Designing a minibinder against the Methylobacterium Hpt protein

The binder covers a helical surface of the Methylobacterium Hpt protein, where hydrophobic side chains lie between acidic and basic ones. All structures here are modeled, and the effects on binding are estimates that no experiment has tested.

Target: MADDPTALRDEDARITALPIHDERKYADTLDLVGEATAKRLLGRLIDQLQAAFQGDEDRAVIAREAHALISTSGLLGCDRLSELCRDLEEAAKAGLDLRGRLCTARRTRDLTAAALLALRD

Starting binder, 69 residues: GLPDLLRKVDELEKEVENGADREYVLNKIESLEKEVKQIKDPPEKDDQQIIYAVTIIPTSRSQVEAQNQ

Predicted complex (target, then binder):
């Protein structure tokens, strides 16, 4: 249940166990869509990450930004960010306190962007 | 082409939601993956549609593989 402290700790452990970047999943995507498309989607994701979750955005903006990141980040192997964005969008729609989730999402956004920039080379 | 692929992907998503047969779904997924590979280097304007298609396909596979029946 959402009230159970043990359930909340299990949720954190589940998400922390997800990779920042899954090279196998990225390779599967590259094989499916081709190198040119994969590189273009990678560049778009990097641009989205650099723009996402800036400043004191309102709840609706946070939800839209989180929603926009779920599919592309997951597709390119960024499972931790993808799941955090799913949780963030759900929390925003449910009217929950976003402060901690947003802090975690920003940190994960930065780790993810660093991993993708290293891959682009 | 891409419009026909998107229609088939939309159908797949609905079929999985409605409890379509596991083997039917997996065969359709395999066929759609081959179609995606044939759309090599689509123009940038199609990126959103490509993201949609290649997100739904593996999601549908995971959903049908998790079902008990």
């Amino acid at each position: 249940m959402a009230d159970d402290p043990t359930a909340l700790r299990d949720e954190d452990a589940r998400i922390t166990a997800l990779p920042i970047h899954d090279e196998r999943k990225y390779a599967d995507t590259l094989d499916l869509v081709g190198e040119a498309t994969a590189k273009r989607l990678l560049g778009r994701l990097i641009d989205q990450l650099q723009a996402a979750f800036q400043g004191d955005e309102d709840r609706a903006v946070i939800a839209r930004e989180a929603h926009a990141l779920i599919s592309t980040s997951g597709l390119l192997g960024c499972d931790r960010l993808s799941e955090l964005c799913r949780d963030l969008e759900e929390a925003a729609k449910a009217g929950l306190d976003l402060r901690g989730r947003l802090c975690t999402a920003r940190r994960t956004r930065d780790l993810t962007a660093a991993a993708l920039l290293a891959l682009r080379d | 082409g891409l419009p026909d692929l998107l229609r088939k992907v939309d159908e797949l998503e609905k079929e999985v939601e409605n409890g379509a047969d596991r083997e039917y779904v997996l065969n359709k997924i395999e066929s759609l993956e081959k179609e995606v590979k044939q759309i090599k280097d689509p123009p940038e304007k199609d990126d959103q549609q490509i993201i949609y298609a290649v997100t739904i396909i593996p999601t549908s596979r995971s959903q049908v593989e998790a079902q008990n029946q």

Substitutions are always in the binder. Each step is compared with the working design, the best so far, which changes only when a step improves on it.

1. Problem: What follows from E44P+T55S, in the loop and helix 3? Solution: The pair is predicted to be beneficial and is kept. Proline rests against target R40 as glutamate did, while serine only grazes target S71 and L75. Binder I51 gains contact with target S71, T72 and L75, possibly because the smaller neighbor lets it settle closer.

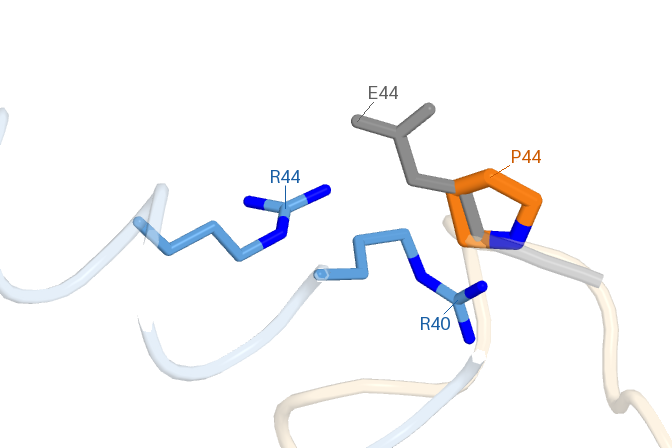
E44P near target R40 and R44, with the old side chain gray, the new one orange and target residues blue. The close-ups each come from a single predicted structure, whose polar contacts are dashed; the discussion ignores those that don't recur across predictions.

2. Problem: How does P58F+S62E fare in helix 3? Solution: It is predicted to improve binding and is adopted. Neither original residue had a steady contact. F58 now lies against target L32 and L75, plausibly burying hydrophobic surface, although binder V54 loses target V33. E62 finds no steady partner here.

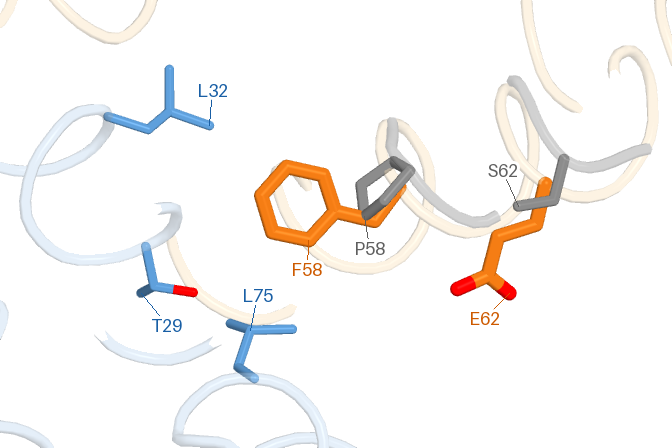
P58F+S62E with target T29, L32 and L75.

3. Problem: What does P42A+P44F+D47E+F58W do across the loop and helix 3? Solution: It is predicted to be strongly deleterious. A42 loses the backbone hydrogen bond to target R40. E47 keeps salt bridges to target R40 and R44 but leaves L41, and W58 trades the target's leucines for G74. Poorer hydrophobic fit may contribute.

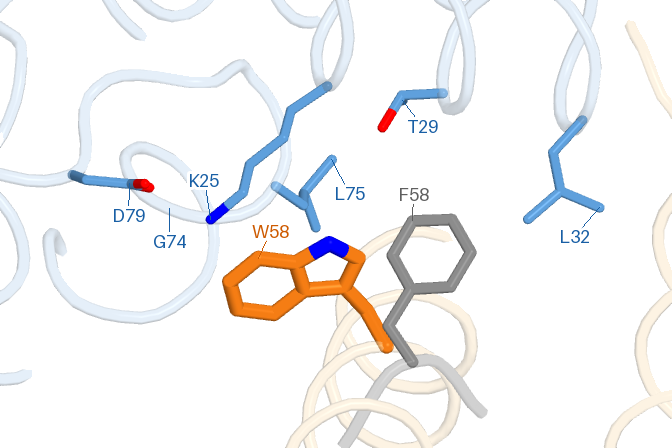
F58W with target K25, T29, L32, G74, L75 and D79.

4. Problem: What is the effect of P43D+D47F+S55D+F58S in the same region? Solution: The set is predicted to impair binding severely, and no reliable bound arrangement emerges. It removes both the carboxylate facing the target's arginines and the ring covering its leucines; either loss could matter.

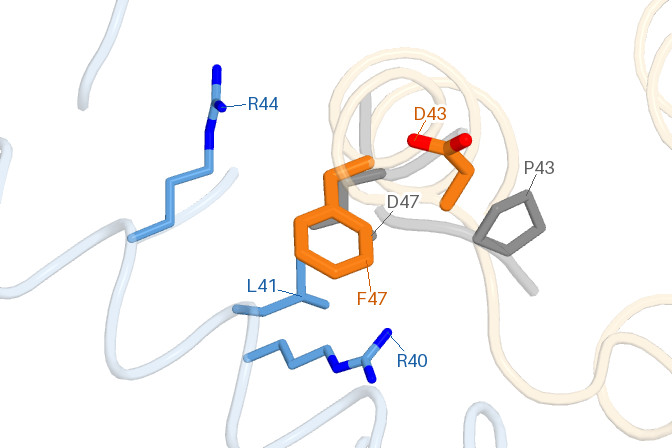
D47F and P43D with target R40, L41 and R44.

5. Problem: How does E33I+V36L+D47I+I50Q, spanning helices 2 and 3, compare? Solution: A strongly deleterious effect is predicted. The binder's placement is too uncertain to read contacts. Isoleucine cannot replace the salt bridges of binder D47, but that substitution is only one suspect.

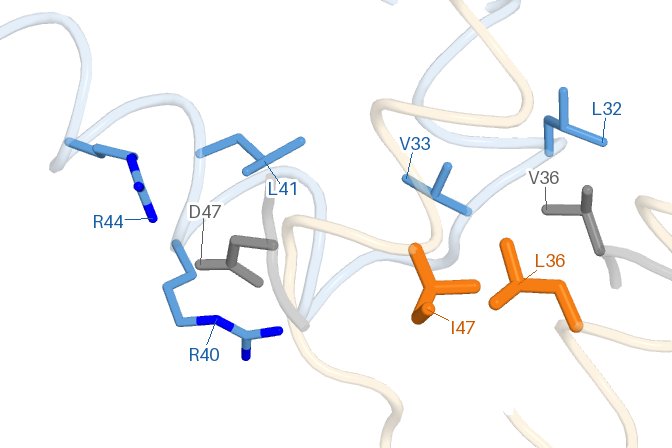
D47I and V36L laid onto the earlier design's pose, with target L32, V33, R40, L41 and R44.

6. Problem: What does K37Y do in helix 2? Solution: It is predicted to impair binding sharply. Lysine formed a salt bridge with target D31 and lay against L32, whereas tyrosine hardly reaches either. This position appears to need a flexible, positively charged side chain.

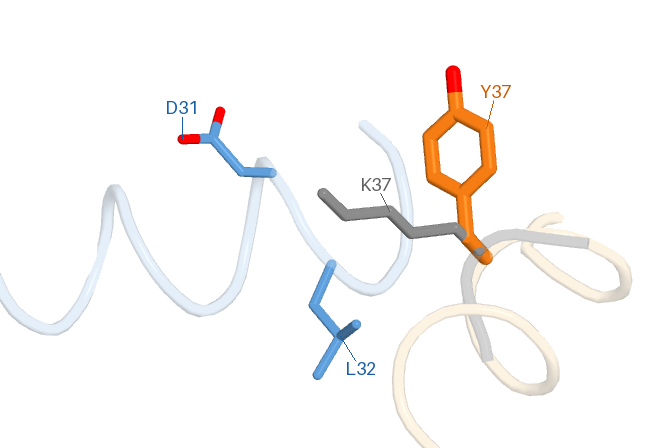
K37Y with target D31 and L32.

7. Problem: What does K37R do at the same position? Solution: Arginine is predicted to be beneficial and enters the working design. It preserves the salt bridge to target D31 and the contact with L32. Its guanidinium group may pair better with the carboxylate, though the contacts alone do not explain the gain.

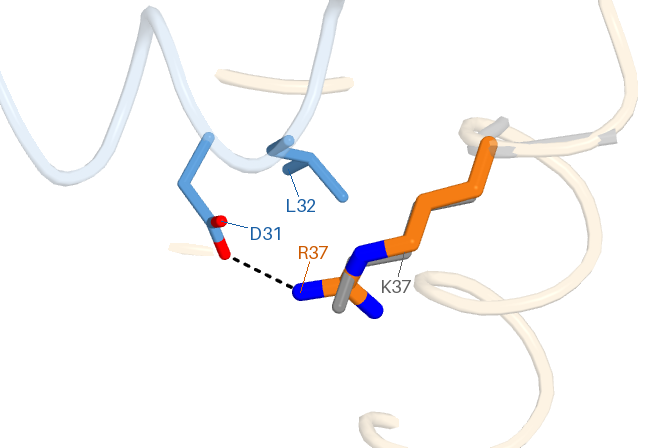
K37R with target D31 and L32.

8. Problem: What follows from D47Y+I51Q in helix 3? Solution: This pair is predicted to be highly deleterious. Y47 still touches target R40, L41 and R44, but without salt bridges. Q51 brings a polar amide to the target's leucines and loses S71, while the binder's loop lets go of R40. Occupying the same space is probably insufficient without matching chemistry.

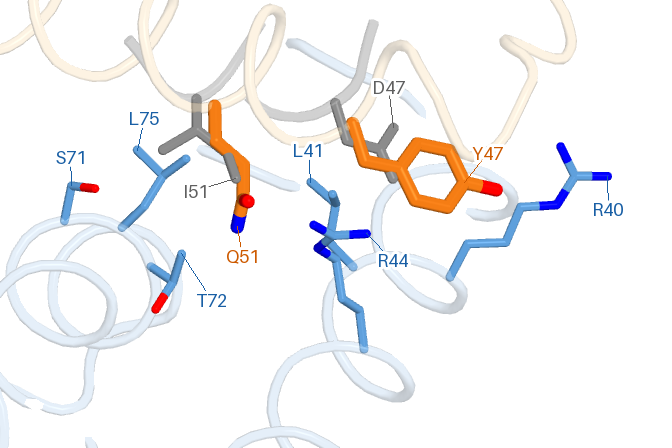
I51Q+D47Y with target R40, L41, R44, S71, T72 and L75.

9. Problem: How does S31A+T59S, in helices 2 and 3, fare? Solution: It is predicted to be neutral and is not retained. Neither position steadily contacts the target before or after.

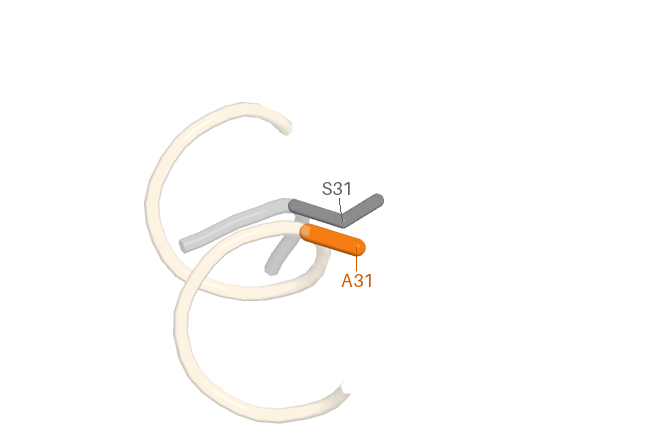
S31A, with no target residue close enough to draw.

10. Problem: What is the effect of I29V in helix 2? Solution: Predicted binding is essentially unchanged, so isoleucine stays. Trimming this side chain by one carbon affects no steady contact with the target.

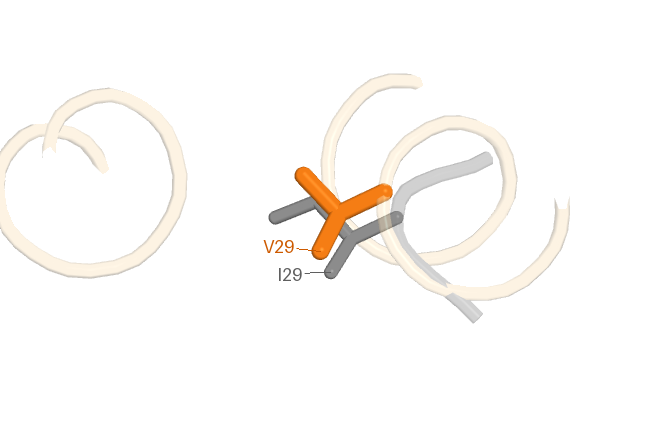
I29V, with no target residue within drawing range.

11. Problem: What happens when P44E+S55T restores two starting residues? Solution: The reversal is predicted to be neutral, and P44 and S55 remain. Position 44 still touches target R40, and position 55 only brushes S71 and L75. The advantage from step 1 therefore seems to depend on the surrounding sequence.

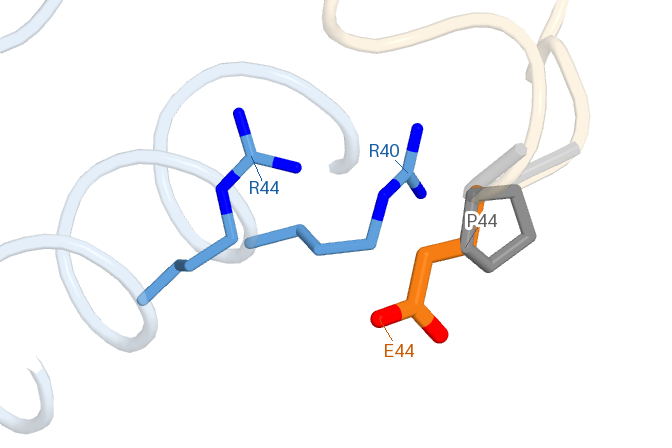
P44E with target R40 and R44.

12. Problem: What does S31A do alone? Solution: It too is predicted to be neutral and is set aside. Neither serine nor alanine engages the target, consistent with step 9.

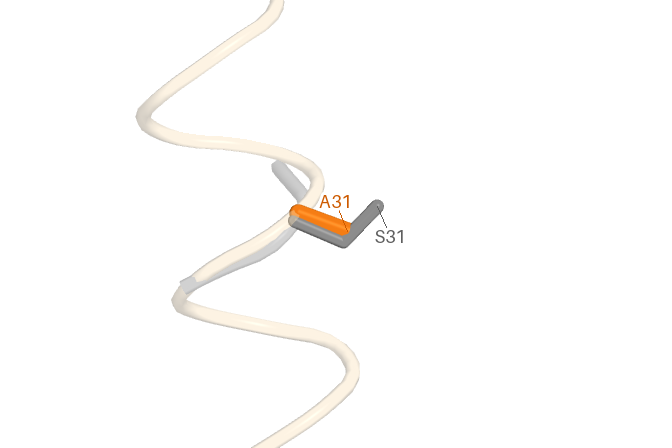
S31A, without any nearby target residue to show.

13. Problem: How does P44E+S55T+F58L+S60A compare? Solution: It is predicted to impair binding greatly. Binder F58 by now covers target D28, T29, L32 and L75, whereas leucine only skims the last three. A new salt bridge from binder E44 to target R44 does not compensate. Since P44E+S55T was neutral and position 60 has no steady contact, losing the ring is the likeliest cause.

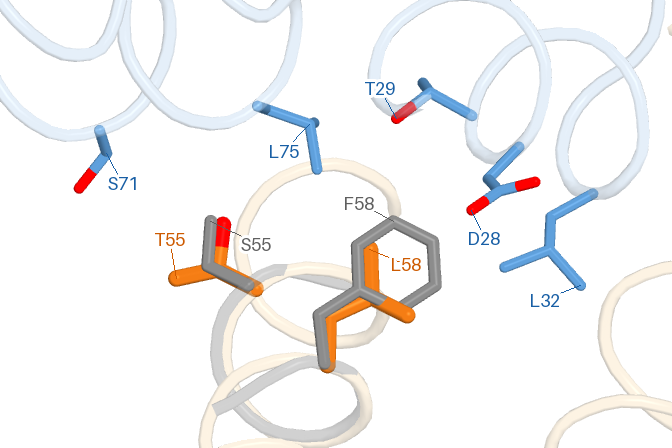
F58L and S55T with target D28, T29, L32, S71 and L75.

14. Problem: What follows from R37F+P42L+I50M+V54T, spread along the interface? Solution: The prediction is strongly deleterious, with no dependable binding geometry. Phenylalanine cannot form a salt bridge with target D31, and threonine adds a hydroxyl where valine met target L32 and L75. Both are plausible costs.

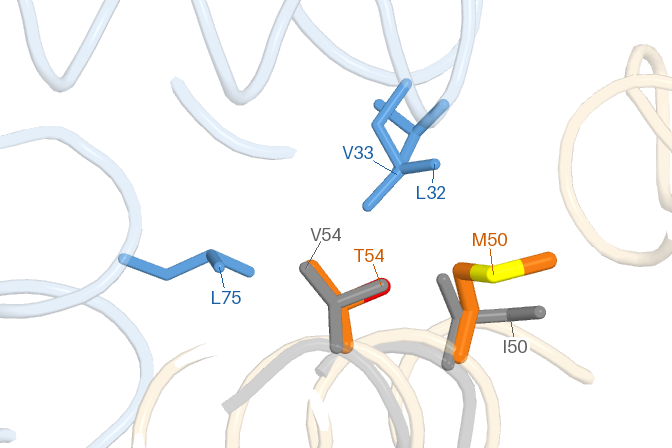
V54T and I50M with target L32, V33 and L75.

15. Problem: What is the effect of R37Y+P42L+V54A+F58L? Solution: Binding is predicted to be greatly impaired. Y37 loses the salt bridge to target D31, and L42 the backbone hydrogen bond to target R40. The smaller A54 gives up target L32, and L58 gives up D28 and L75. New contacts from binder K40 to target V33 and T37 apparently cannot offset this.

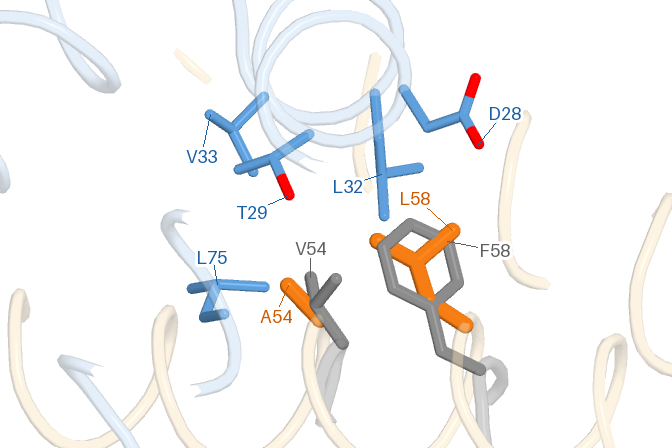
F58L and V54A with target D28, T29, L32, V33 and L75.

16. Problem: How does R22L+E30D+V36Y+E65L, in helices 2 and 3, fare? Solution: It is predicted to improve binding, and all four substitutions are carried forward. Y36 extends valine's contact with target L32 to V33, and binder I50 gains target T37, although the loop releases target R40. Broader hydrophobic coverage may explain the gain. The other substituted positions have no steady contacts, but V36Y is never tested alone.

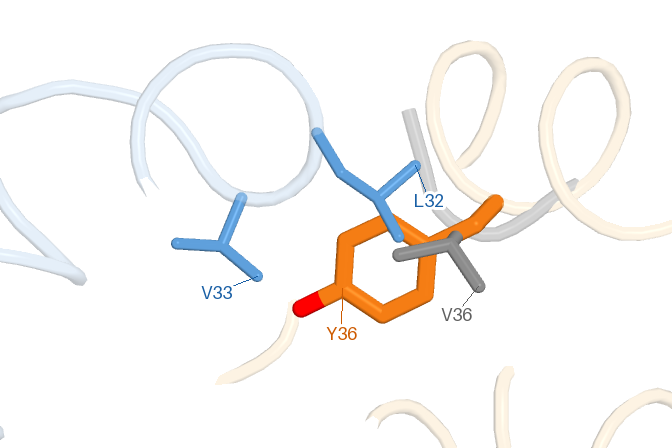
V36Y with target L32 and V33.

17. Problem: What does E33M+R37L do in helix 2? Solution: It is predicted to be severely deleterious, and the binder has no well-defined position on the target. Both original residues touched target L32, but leucine cannot pair with D31 as arginine did. That loss fits the other uncharged variants at position 37, though E33M may also contribute.

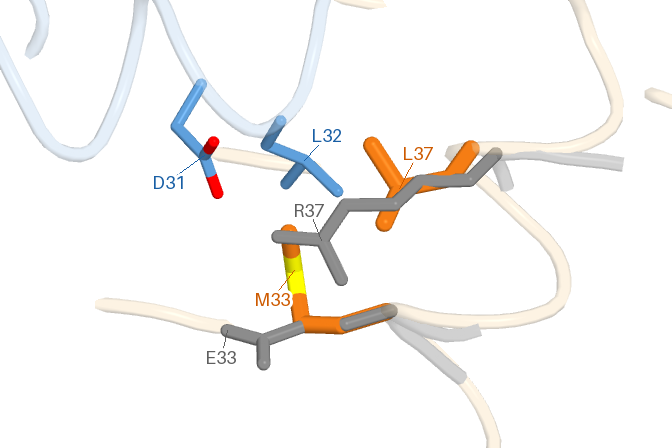
R37L+E33M laid onto the earlier design's pose, with target D31 and L32.

The best design comes from step 16. It is predicted to bind far better than the start, with a confidently modeled interface, and carries R22L+E30D+V36Y+K37R+E44P+T55S+P58F+S62E+E65L.

Final binder: GLPDLLRKVDELEKEVENGADLEYVLNKIDSLEKEYRQIKDPPPKDDQQIIYAVSIIFTSREQVLAQNQ

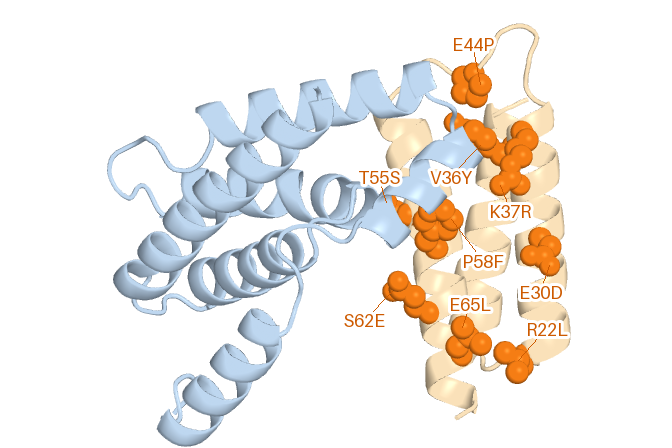
The final complex, with the target pale blue, the binder pale orange and side chains that differ from the start as orange spheres.

The predictions favor a hydrophobic center with complementary charges around it. Binder Y36, V54 and F58 converge on target L32, which binder E33 also touches, while binder I51 covers target L41, S71, T72 and L75. Phenylalanine appears to suit position 58, and nonpolar branched side chains positions 51 and 54. At the edges, the predictions favor a positive charge at binder position 37, preferably arginine, facing target D31, and aspartate at 47 facing target R40 and R44. Binder E62 also pairs with target K25 in the final model, though its contribution is not isolated.

The predictions argue against removing the charge at 37 or 47, making 51 or 54 polar, and shrinking or enlarging F58. Among these positions, only 37 is tested by single substitutions, so the rest of this advice is inferred from combinations.